The target is an HTH cro/C1-type domain-containing protein from Eubacteriales, a family best known for binding DNA: MIVSEKIFILLQKKGMSQKEFSQRTGISQSTISDWKRKKTNPSVNKILTICEVLQISPYELLSENDLETRGSSADYMMPLNKEESILLENYRRLDHQKRERIMGYMSALEEE

The binder is a nanobody, a single antibody domain that reaches its target mainly through three loops, CDR1 to CDR3. The starting design, numbered sequentially along the chain, is: EVQLVESGGGLVQAGGSLRLSCVASGIILSPLAAAWYRQPPGNERDWVATINLGGTNYADSVKGRFTVSRDNAKNTLYLQMNSLEPEDTATYYCWDARRDIWGQGTLVTVSS

Co-folded model of the target and the binder:
């Protein structure tokens, strides 16, 4: 199953029309229709946007396995650089209250 | 709390301009997909514009008059609206793909 076929299956499962998908991603309807008609895949530079709009991990979309029916897998599959991996692991060990403090601190730093 | 807050709406004469802002709090706006929609009085919500990694995309009815942009330092999405027409009268909403969330809307009224 090619990547574009997985995308169309996901749209059907989510009840999202091709028009709504086009609007949310910014990918033209004609480009999306070409994937179906020509049996082609999205260009590589569109994959992350598609995944974020469809709430699916890039790993799950690009893997050769069939689509899973479980919910979002974003927390499972993020292959991060070394620094990001350490940050995420440390974050995951924090309780809910401390996680909220960290998120608040990061937001404050972005506003400086 | 995660939210989007639109502002900048108001009453403007036909031919005029407005700049709408959408400030995100509790989340960093998606660099991968964010959009503006509008809901004219008594009608369904219509897509206006999307910004993604590759650029911007617009509904035909606003092309050349509206510009979507973002300021990452302020965590804000903008919609510059020029050459406004009475048909642009609507409540304008921003949408962010990261958490699939919508703002509360800002009313724009264009008088003839």
């Amino acid at each position: 199953m090619i990547v574009s076929e997985k995308i169309f299956i996901l749209l059907q499962k989510k009840g999202m029309s091709q028009k709504e998908f086009s609007q949310r991603t910014g990918i033209s309807q004609s480009t999306i229709s070409d994937w179906k008609r020509k049996k082609t895949n999205p260009s590589v530079n569109k994959i992350l946007t598609i995944c974020e709009v469809l709430q699916i991990s890039p790993y799950e979309l690009l893997s050769e396995n069939d689509l899973e029916t479980r919910g979002s897998s974003a927390d499972y599959m993020m292959p991060l650089n070394k620094e990001e991996s350490i940050l995420l692991e440390n974050y995951r060990r924090l309780d809910h209250q401390k996680r909220e403090r960290i998120m608040g601190y990061m937001s404050a730093l972005e506003e400086e | 709390e995660v939210q989007l807050v639109e502002s900048g709406g108001g009453l403007v004469q036909a031919g005029g301009s407005l700049r709408l802002s959408c400030v995100a709090s509790g989340i960093i706006l998606s660099p991968l997909a964010a959009a503006w929609y509008r809901q004219p009085p008594g009608n369904e919500r219509d897509w206006v514009a999307t910004i993604n990694l590759g650029g911007t995309n617009y509904a035909d009815s606003v092309k050349g008059r509206f510009t979507v942009s973002r300021d990452n330092a302020k965590n804000t999405l903008y919609l510059q609206m020029n050459s406004l027409e009475p048909e642009d009268t609507a409540t304008y909403y921003c949408w962010d793909a990261r958490r699939d969330i919508w703002g509360q809307g800002t009313l724009v009224t264009v008088s003839s």

The site lies on the target's helices and the loops beside them. Its helical residues include Gln23, Arg24, Asn45, Lys46, Leu48, Thr49, Glu52, Ser85 and Ile86; Gly26 and Gln55 sit in loops. It is a largely polar surface with charges of both signs and a few greasy patches.

In the starting model, all three binder loops take part. In CDR1, Ser30 hydrogen-bonds to the target's Glu52, and Leu32 packs against Leu48, Thr49 and Glu52. In CDR2, the side chains of Thr50, Asn52 and Asn57 hydrogen-bond to the target's backbone at Gln23, Thr25 and Gly26 respectively. In CDR3, Trp95 lies against Arg24, Asp100 forms a salt bridge with the same arginine, and Arg98 forms one with Glu52.

The structures here are computer models, and every change in binding is likewise a prediction, not a measurement.

### Step 1: S30T and N52G

The first pair of replacements touches two loops. In CDR1, Ser30 hydrogen-bonds to the target's Glu52; in CDR2, the side chain of Asn52 hydrogen-bonds to the backbone of Thr25. S30T adds a methyl group, while N52G removes a side chain altogether.

The variant is inferior by the score, so the starting design remains the running best. Thr30 still packs against Glu52 but loses the hydrogen bond, and Gly52 has no steady contact with the target. A likely contributor is that glycine has no side chain with which to replace asparagine's hydrogen bond, though the two changes are not separated.

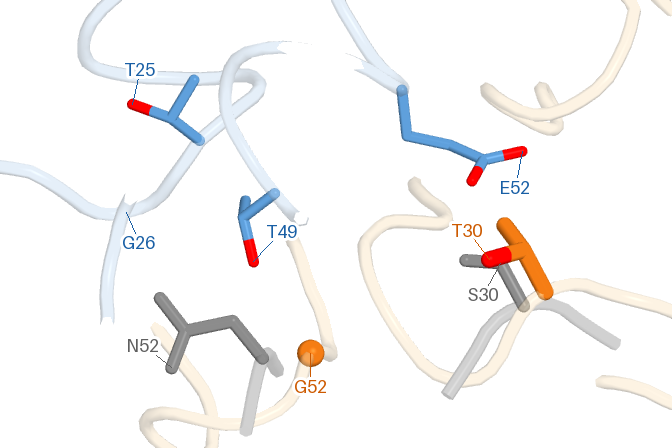
Close-up of S30T and N52G beside the target's Thr25, Gly26, Thr49 and Glu52, with old side chains in gray, new ones in orange and target residues in blue. Here and below, any dashes link polar atoms that lie close in one sampled model; the text goes by what most predictions agree on, which may be fewer bonds.

### Step 2: G54D and R99Y

Here the replacements fall in CDR2 and CDR3. Neither Gly54 nor Arg99 has a steady contact with the target beforehand. G54D introduces a short acidic side chain; R99Y exchanges a positive charge for an aromatic ring.

This pair is predicted to improve binding, and both replacements carry forward into a new running best. Asp54 hydrogen-bonds to the target's Asn45, while Tyr99 makes no steady contact in this model. Nearby, Arg98 now packs against Glu52 as well as pairing with its charge. The new polar contact at position 54 may explain part of the gain, but Tyr99's share is unknown.

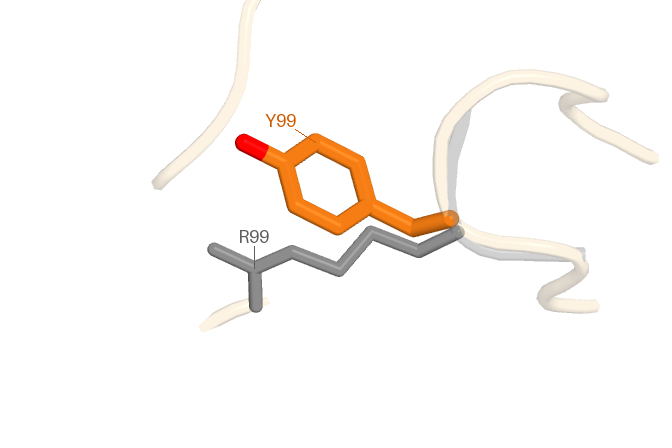
Close-up of R99Y, where no target residue lies close enough to be drawn.

### Step 3: A97K and R98K

Two neighbors in CDR3 both become lysine. Ala97 packs against the target's Glu52, and its backbone hydrogen-bonds to Gln55. Arg98 packs against Glu52, forms a salt bridge with it, and also reaches Gln55 through its backbone.

The variant scores far below the running best, which stands. The model does not place the altered binder reliably, so no new contacts can be read from it. Lysine keeps arginine's positive charge, so loss of charge cannot be the explanation; the much larger side chain at position 97 may be hard to fit.

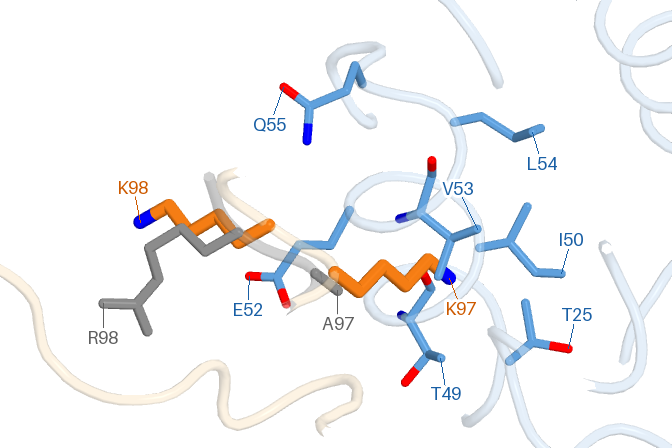
Close-up of A97K and R98K laid onto the earlier design's pose, near the target's Thr49, Glu52, Val53 and Gln55.

### Step 4: N57T and W95E

Asn57, in CDR2, packs against the target's Gly26, and its side chain hydrogen-bonds to that residue's backbone. Trp95, in CDR3, packs against Arg24. N57T substitutes a smaller polar residue, and W95E puts a negative charge where a broad aromatic side chain was.

By the score, the result is greatly inferior, and the running best is kept. The binding pose becomes too uncertain to assign contacts. Glutamate could in principle attract Arg24, yet it offers much less surface than tryptophan, which may matter more here. The pair leaves each residue's share open.

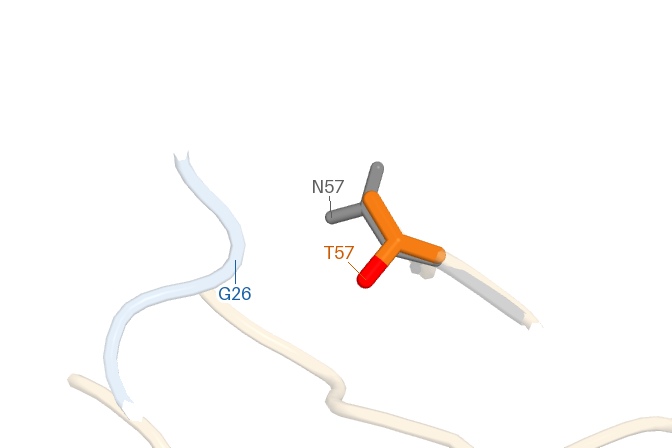
Close-up of N57T laid onto the earlier design's pose, next to the target's Gly26.

### Step 5: D54Y and W95L

Asp54, carried forward from step 2, hydrogen-bonds to the target's Asn45, and Trp95 again packs against Arg24. D54Y replaces a small acid with a large aromatic residue; W95L keeps position 95 greasy but makes it smaller.

Binding is predicted to be severely impaired, and neither replacement is retained. Once more the model gives no dependable placement, so the contacts cannot show which change does the harm. Tyrosine lacks aspartate's negative charge, a plausible disadvantage close to the target's Lys46.

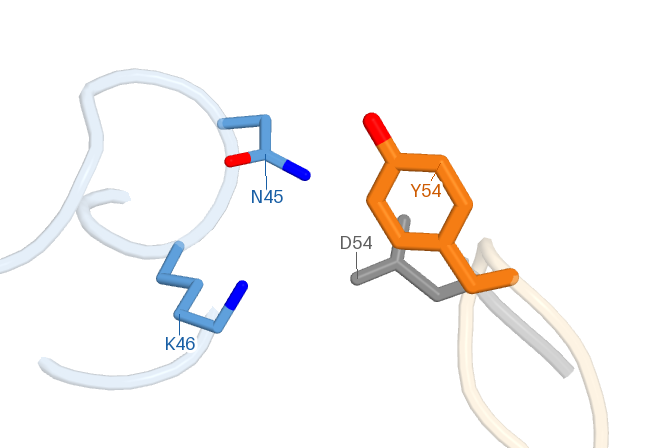
Close-up of D54Y laid onto the earlier design's pose, beside the target's Asn45 and Lys46.

### Step 6: R98K and D100Y

Both replacements alter charged residues in CDR3. Arg98 packs against and pairs with the target's Glu52, with a backbone hydrogen bond to Gln55; Asp100 forms a salt bridge with Arg24. R98K preserves the positive charge, whereas D100Y removes the negative one.

The variant scores far below the running best, so Arg98 and Asp100 stay. No trustworthy set of new contacts emerges. Tyrosine cannot form aspartate's salt bridge with Arg24, which probably costs something, although R98K may contribute too.

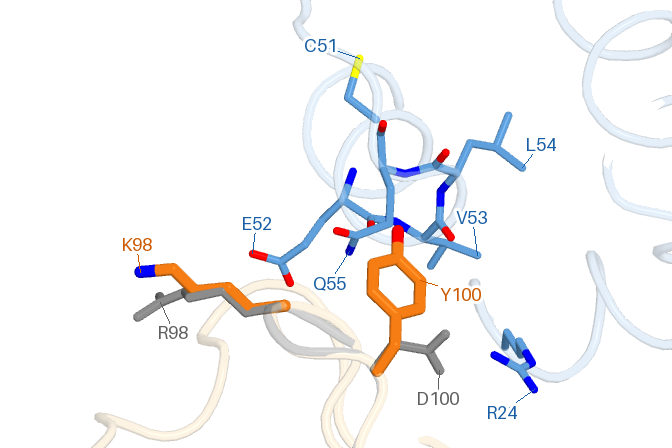
Close-up of R98K and D100Y laid onto the earlier design's pose, near the target's Arg24, Glu52 and Gln55.

### Step 7: N52Y and R98K

R98K returns, now with a change in CDR2. Asn52 uses its side chain to hydrogen-bond to the backbone of the target's Thr25, while Arg98 holds its contacts with Glu52 and Gln55. N52Y brings in a bulky aromatic ring.

Again the variant is inferior by a wide margin, and the running best does not change. Its pose is unresolved. Tyrosine is much larger than asparagine and may not fit the same space, but the test cannot separate that from the effect of R98K.

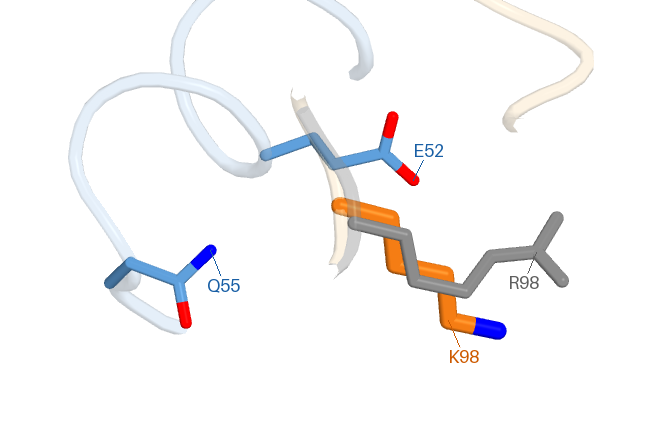
Close-up of R98K laid onto the earlier design's pose, with the target's Glu52 and Gln55.

### Step 8: T50H and N57T

These two CDR2 residues sit over the same stretch of target. Thr50 hydrogen-bonds through its side chain to the backbone of Gln23 and packs against Gly26; Asn57 contacts Gly26 in both ways. T50H adds a bulkier ring, and N57T shortens the side chain.

The pair is predicted to impair binding badly and is not carried forward. With no reliable pose, new contacts remain unknown. Histidine is polar like threonine but larger, so crowding is one possible cause.

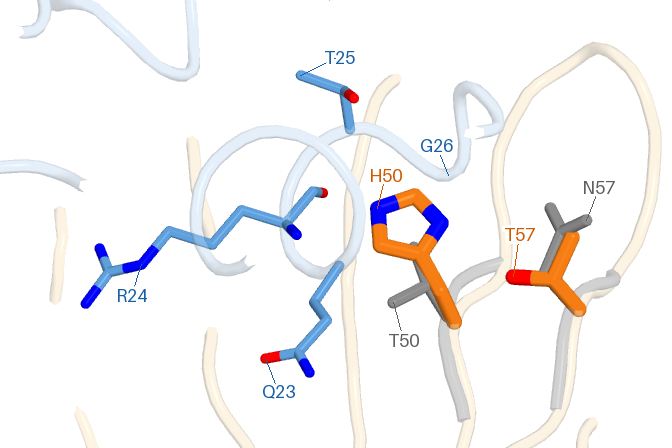
Close-up of T50H and N57T laid onto the earlier design's pose, around the target's Gln23, Arg24, Thr25 and Gly26.

### Step 9: R98H and D100Y

Position 98 now receives histidine, alongside the D100Y replacement seen in step 6. The residues being replaced are the two CDR3 salt-bridge partners: Arg98 for the target's Glu52, and Asp100 for its Arg24.

Far below the running best is where this variant scores, and both original residues remain. The binder is not placed with confidence. Histidine is shorter than arginine and often uncharged, so a weaker attraction to Glu52 is plausible, on top of the charge lost at position 100.

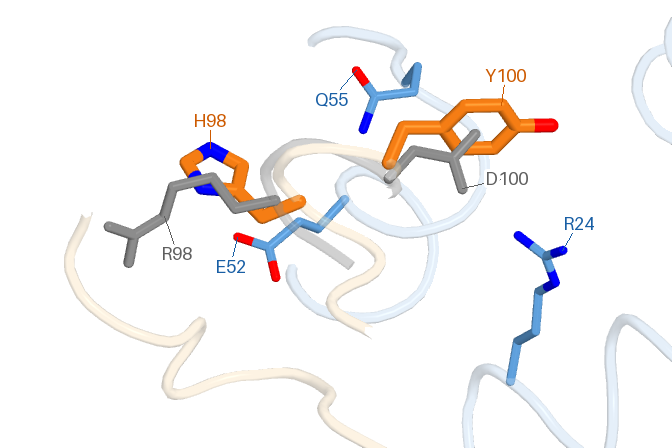
Close-up of R98H and D100Y laid onto the earlier design's pose, near the target's Arg24, Glu52 and Gln55.

### Step 10: N52D and L53V

Asn52 makes its side-chain hydrogen bond to the backbone of the target's Thr25, and neighboring Leu53 only grazes Thr49. N52D is close in size but adds a negative charge; L53V trims a greasy side chain.

The score is much inferior, leaving the running best in place. This time contacts can be read: Asp52 gains a salt bridge with Lys46 but loses the bond to Thr25, and Val53 makes only glancing contact with Asn45 and Thr49. Elsewhere, Leu32's backbone bond to Thr49 and Thr50's packing on Gly26 disappear. The new charge pair apparently does not repay these losses.

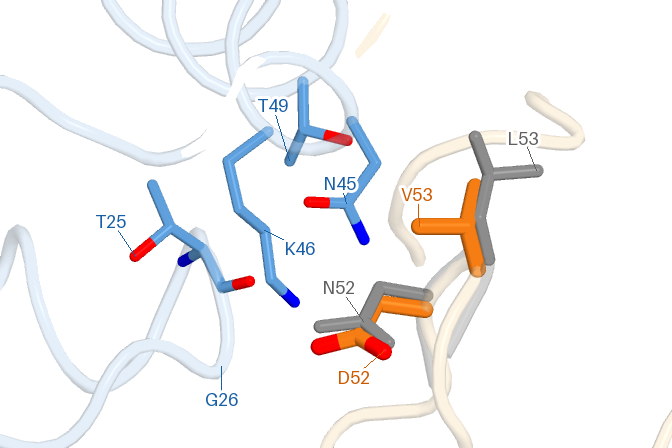
Close-up of N52D and L53V near the target's Thr25, Gly26, Asn45, Lys46 and Thr49.

### Step 11: T50H and A97R

T50H appears again, joined by A97R in CDR3. Thr50 contacts the target's Gln23 and Gly26; Ala97 packs against Glu52 and hydrogen-bonds through its backbone to Gln55.

Binding is predicted to suffer heavily, and the replacements are dropped. The model offers no settled pose. Both new side chains are larger than the old ones, so lack of room is a reasonable suspicion, even though arginine's charge might be expected to suit Glu52.

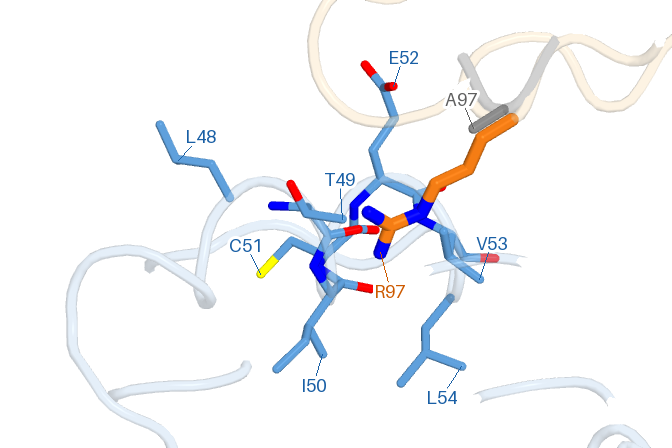
Close-up of A97R laid onto the earlier design's pose, among the target's Leu48, Thr49, Glu52 and Val53.

### Step 12: T50A and W95Y

The same CDR2 threonine now becomes alanine, while Trp95 becomes tyrosine. Thr50 hydrogen-bonds to the backbone of the target's Gln23 and packs against Gly26; Trp95 covers Arg24.

This variant too scores far below the running best, which persists. Its contacts cannot be assigned. Alanine is small enough but lacks the hydroxyl group needed for threonine's hydrogen bond, a likely loss. Tyrosine remains aromatic but is smaller than tryptophan, and its separate effect is not known.

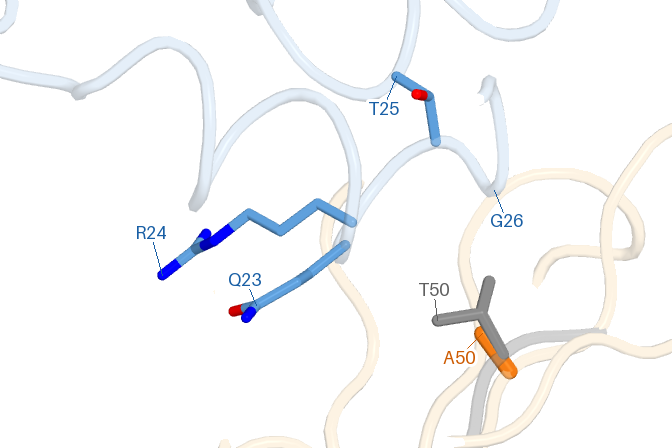
Close-up of T50A laid onto the earlier design's pose, around the target's Gln23, Arg24, Thr25 and Gly26.

### Step 13: N52E and L53D

Two adjacent CDR2 residues become acidic. Asn52 hydrogen-bonds to the backbone of the target's Thr25, and Leu53 lies at the edge of Thr49 with little contact.

The outcome is strongly inferior by the score, so Asn52 and Leu53 are kept. No clear arrangement at the interface is predicted. Glutamate is longer than asparagine and negatively charged, so it may be a poor substitute in the contact with Thr25; the role of Asp53 cannot be separated.

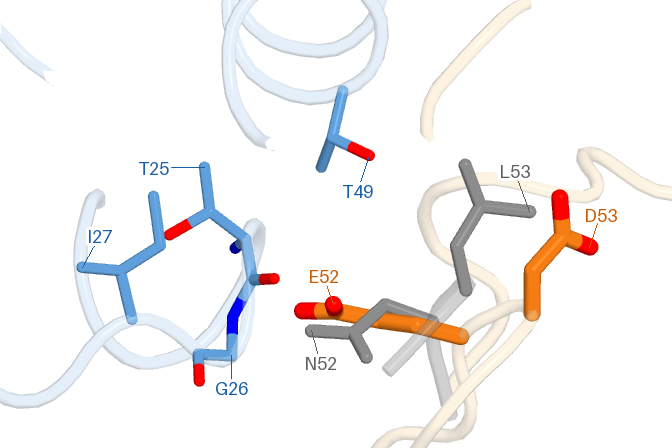
Close-up of N52E and L53D laid onto the earlier design's pose, near the target's Thr25, Gly26, Ile27 and Thr49.

### Step 14: L32N and L53N

Two leucines become asparagines. In CDR1, Leu32 packs against the target's Leu48, Thr49 and Glu52, and its backbone hydrogen-bonds to Thr49. In CDR2, Leu53 barely meets Thr49.

The pair scores above the running best and replaces it, with both asparagines carried forward. Asn32 keeps all of Leu32's contacts and adds a hydrogen bond to Glu52, while the side chain of Asn53 hydrogen-bonds to the backbone of Asn45. Ala97 loses its packing on Glu52. Polar side chains probably suit these polar neighbors better than leucine, but the gain belongs to the pair.

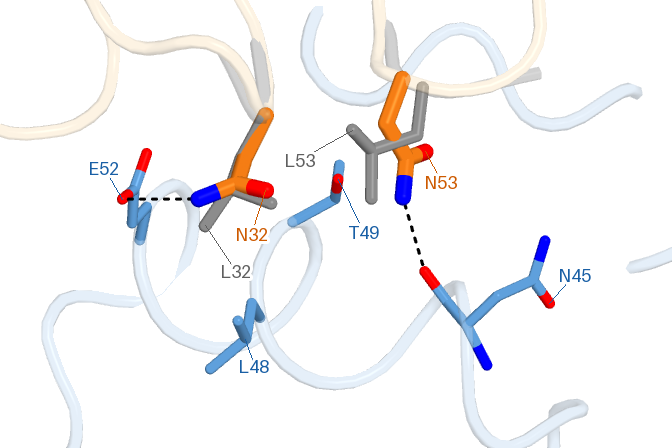
Close-up of L32N and L53N, with the old binder laid onto the new pose, near the target's Asn45, Leu48, Thr49 and Glu52.

### Step 15: R98L and Y99P

Attention returns to CDR3. Arg98 has its salt bridge and packing with the target's Glu52, plus a backbone hydrogen bond to Gln55. Tyr99, without a steady contact when introduced, packs against Ser85 and Ile86 in the running best.

The variant is predicted to impair binding, and the running best holds. Leu98 still packs against Glu52 but loses the other two contacts; Pro99 only brushes Gln55. Ala97 regains packing on Glu52. Leucine has no charge to pair with Glu52, which may account for part of the decline.

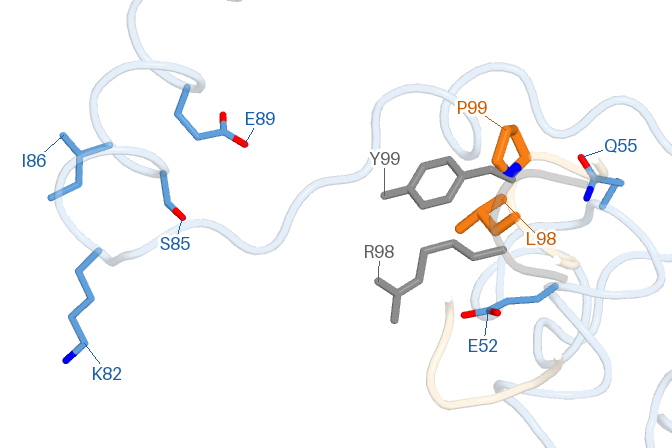
Close-up of R98L and Y99P near the target's Glu52, Gln55, Ser85 and Ile86.

### Step 16: N32L and Y99A

N32L reverses one replacement from step 14, and Y99A cuts the tyrosine back to a methyl group. Asn32 packs against the target's Leu48, Thr49 and Glu52 and hydrogen-bonds to the last two; Tyr99 packs against Ser85 and Ile86.

Scoring below the running best, the pair is set aside. Leu32 retains the packing and the backbone bond to Thr49 but not the bond to Glu52, and Ala99 has no steady contact. Asn53 gains a hydrogen bond to Thr49 and Ala97 packs on Glu52, yet Thr50 and Arg98 lose packing. Alanine's lack of an aromatic ring plausibly explains the contact lost at position 99.

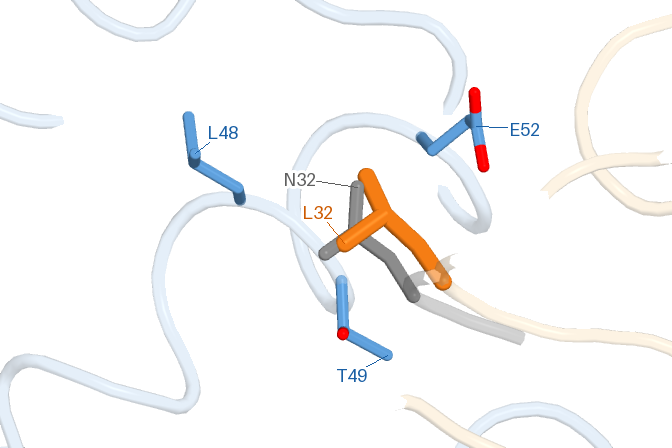
Close-up of N32L beside the target's Leu48, Thr49 and Glu52.

### Step 17: A33M and N57S

Ala33, in CDR1, lies lightly against the target's Arg24, Thr49, Glu52 and Val53. Asn57 packs against Gly26. A33M inserts a long, flexible side chain, and N57S shortens a polar one.

The variant is inferior by a large margin, and neither replacement is adopted. The pose is too doubtful to reveal new contacts. Methionine's extra bulk may be difficult to accommodate among four target residues, though N57S could also play a part.

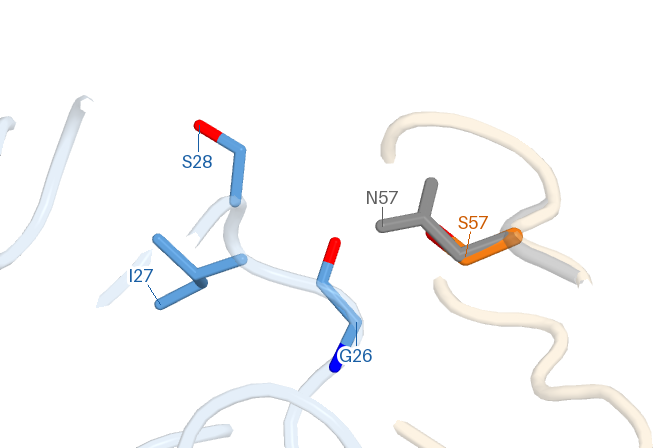
Close-up of N57S laid onto the earlier design's pose, near the target's Gly26, Ile27 and Ser28.

### The final design

The best design overall is the one from step 14. It differs from the start by G54D, R99Y, L32N and L53N, and is predicted to bind far better, with moderate confidence in its modelled interface: EVQLVESGGGLVQAGGSLRLSCVASGIILSPNAAAWYRQPPGNERDWVATINNDGTNYADSVKGRFTVSRDNAKNTLYLQMNSLEPEDTATYYCWDARYDIWGQGTLVTVSS

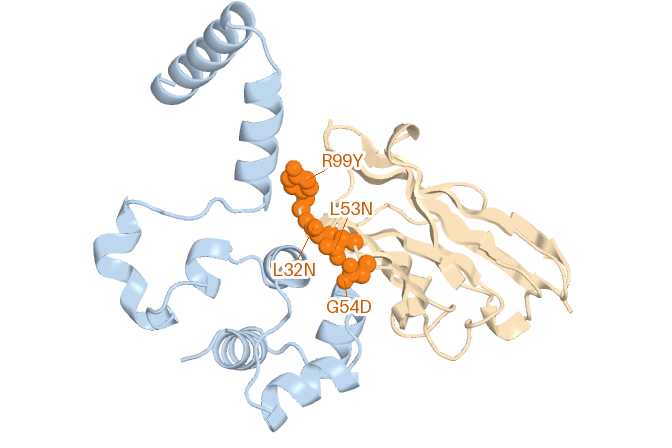
The whole final complex, with the target in pale blue, the binder in pale orange, and the side chains that differ from the start as orange spheres.

### What this target wants from a binder

The predictions favor a polar, well-fitted CDR2. Asn52 and Thr50 reach the target's backbone with their side chains, and every variant that replaces either one scores lower, whether the newcomer is smaller, larger or charged. Asn57 also looks worth keeping, since threonine and serine appear only in losing pairs. Asp54 suits the area around Asn45 and Lys46, and asparagine at positions 32 and 53 adds polar contacts. These gains come from paired replacements, so individual credit stays uncertain.

In CDR3, the predictions favor large aromatic Trp95 over Arg24, positive Arg98 facing Glu52, and negative Asp100 facing Arg24. Lysine at position 98 keeps the charge but appears only in failing pairs, so charge alone may not be enough. Tyr99 seems useful against Ser85 and Ile86, as proline and alanine both accompany lower scores.

What to avoid is bulk at Ala97 and Ala33, where every larger side chain tried belongs to a much weaker predicted binder. A new salt bridge is also no guarantee: Asp52 gains one with Lys46, yet its variant falls far behind. Because every step changes two residues, testing these replacements singly would be the clearest way to sharpen the lessons.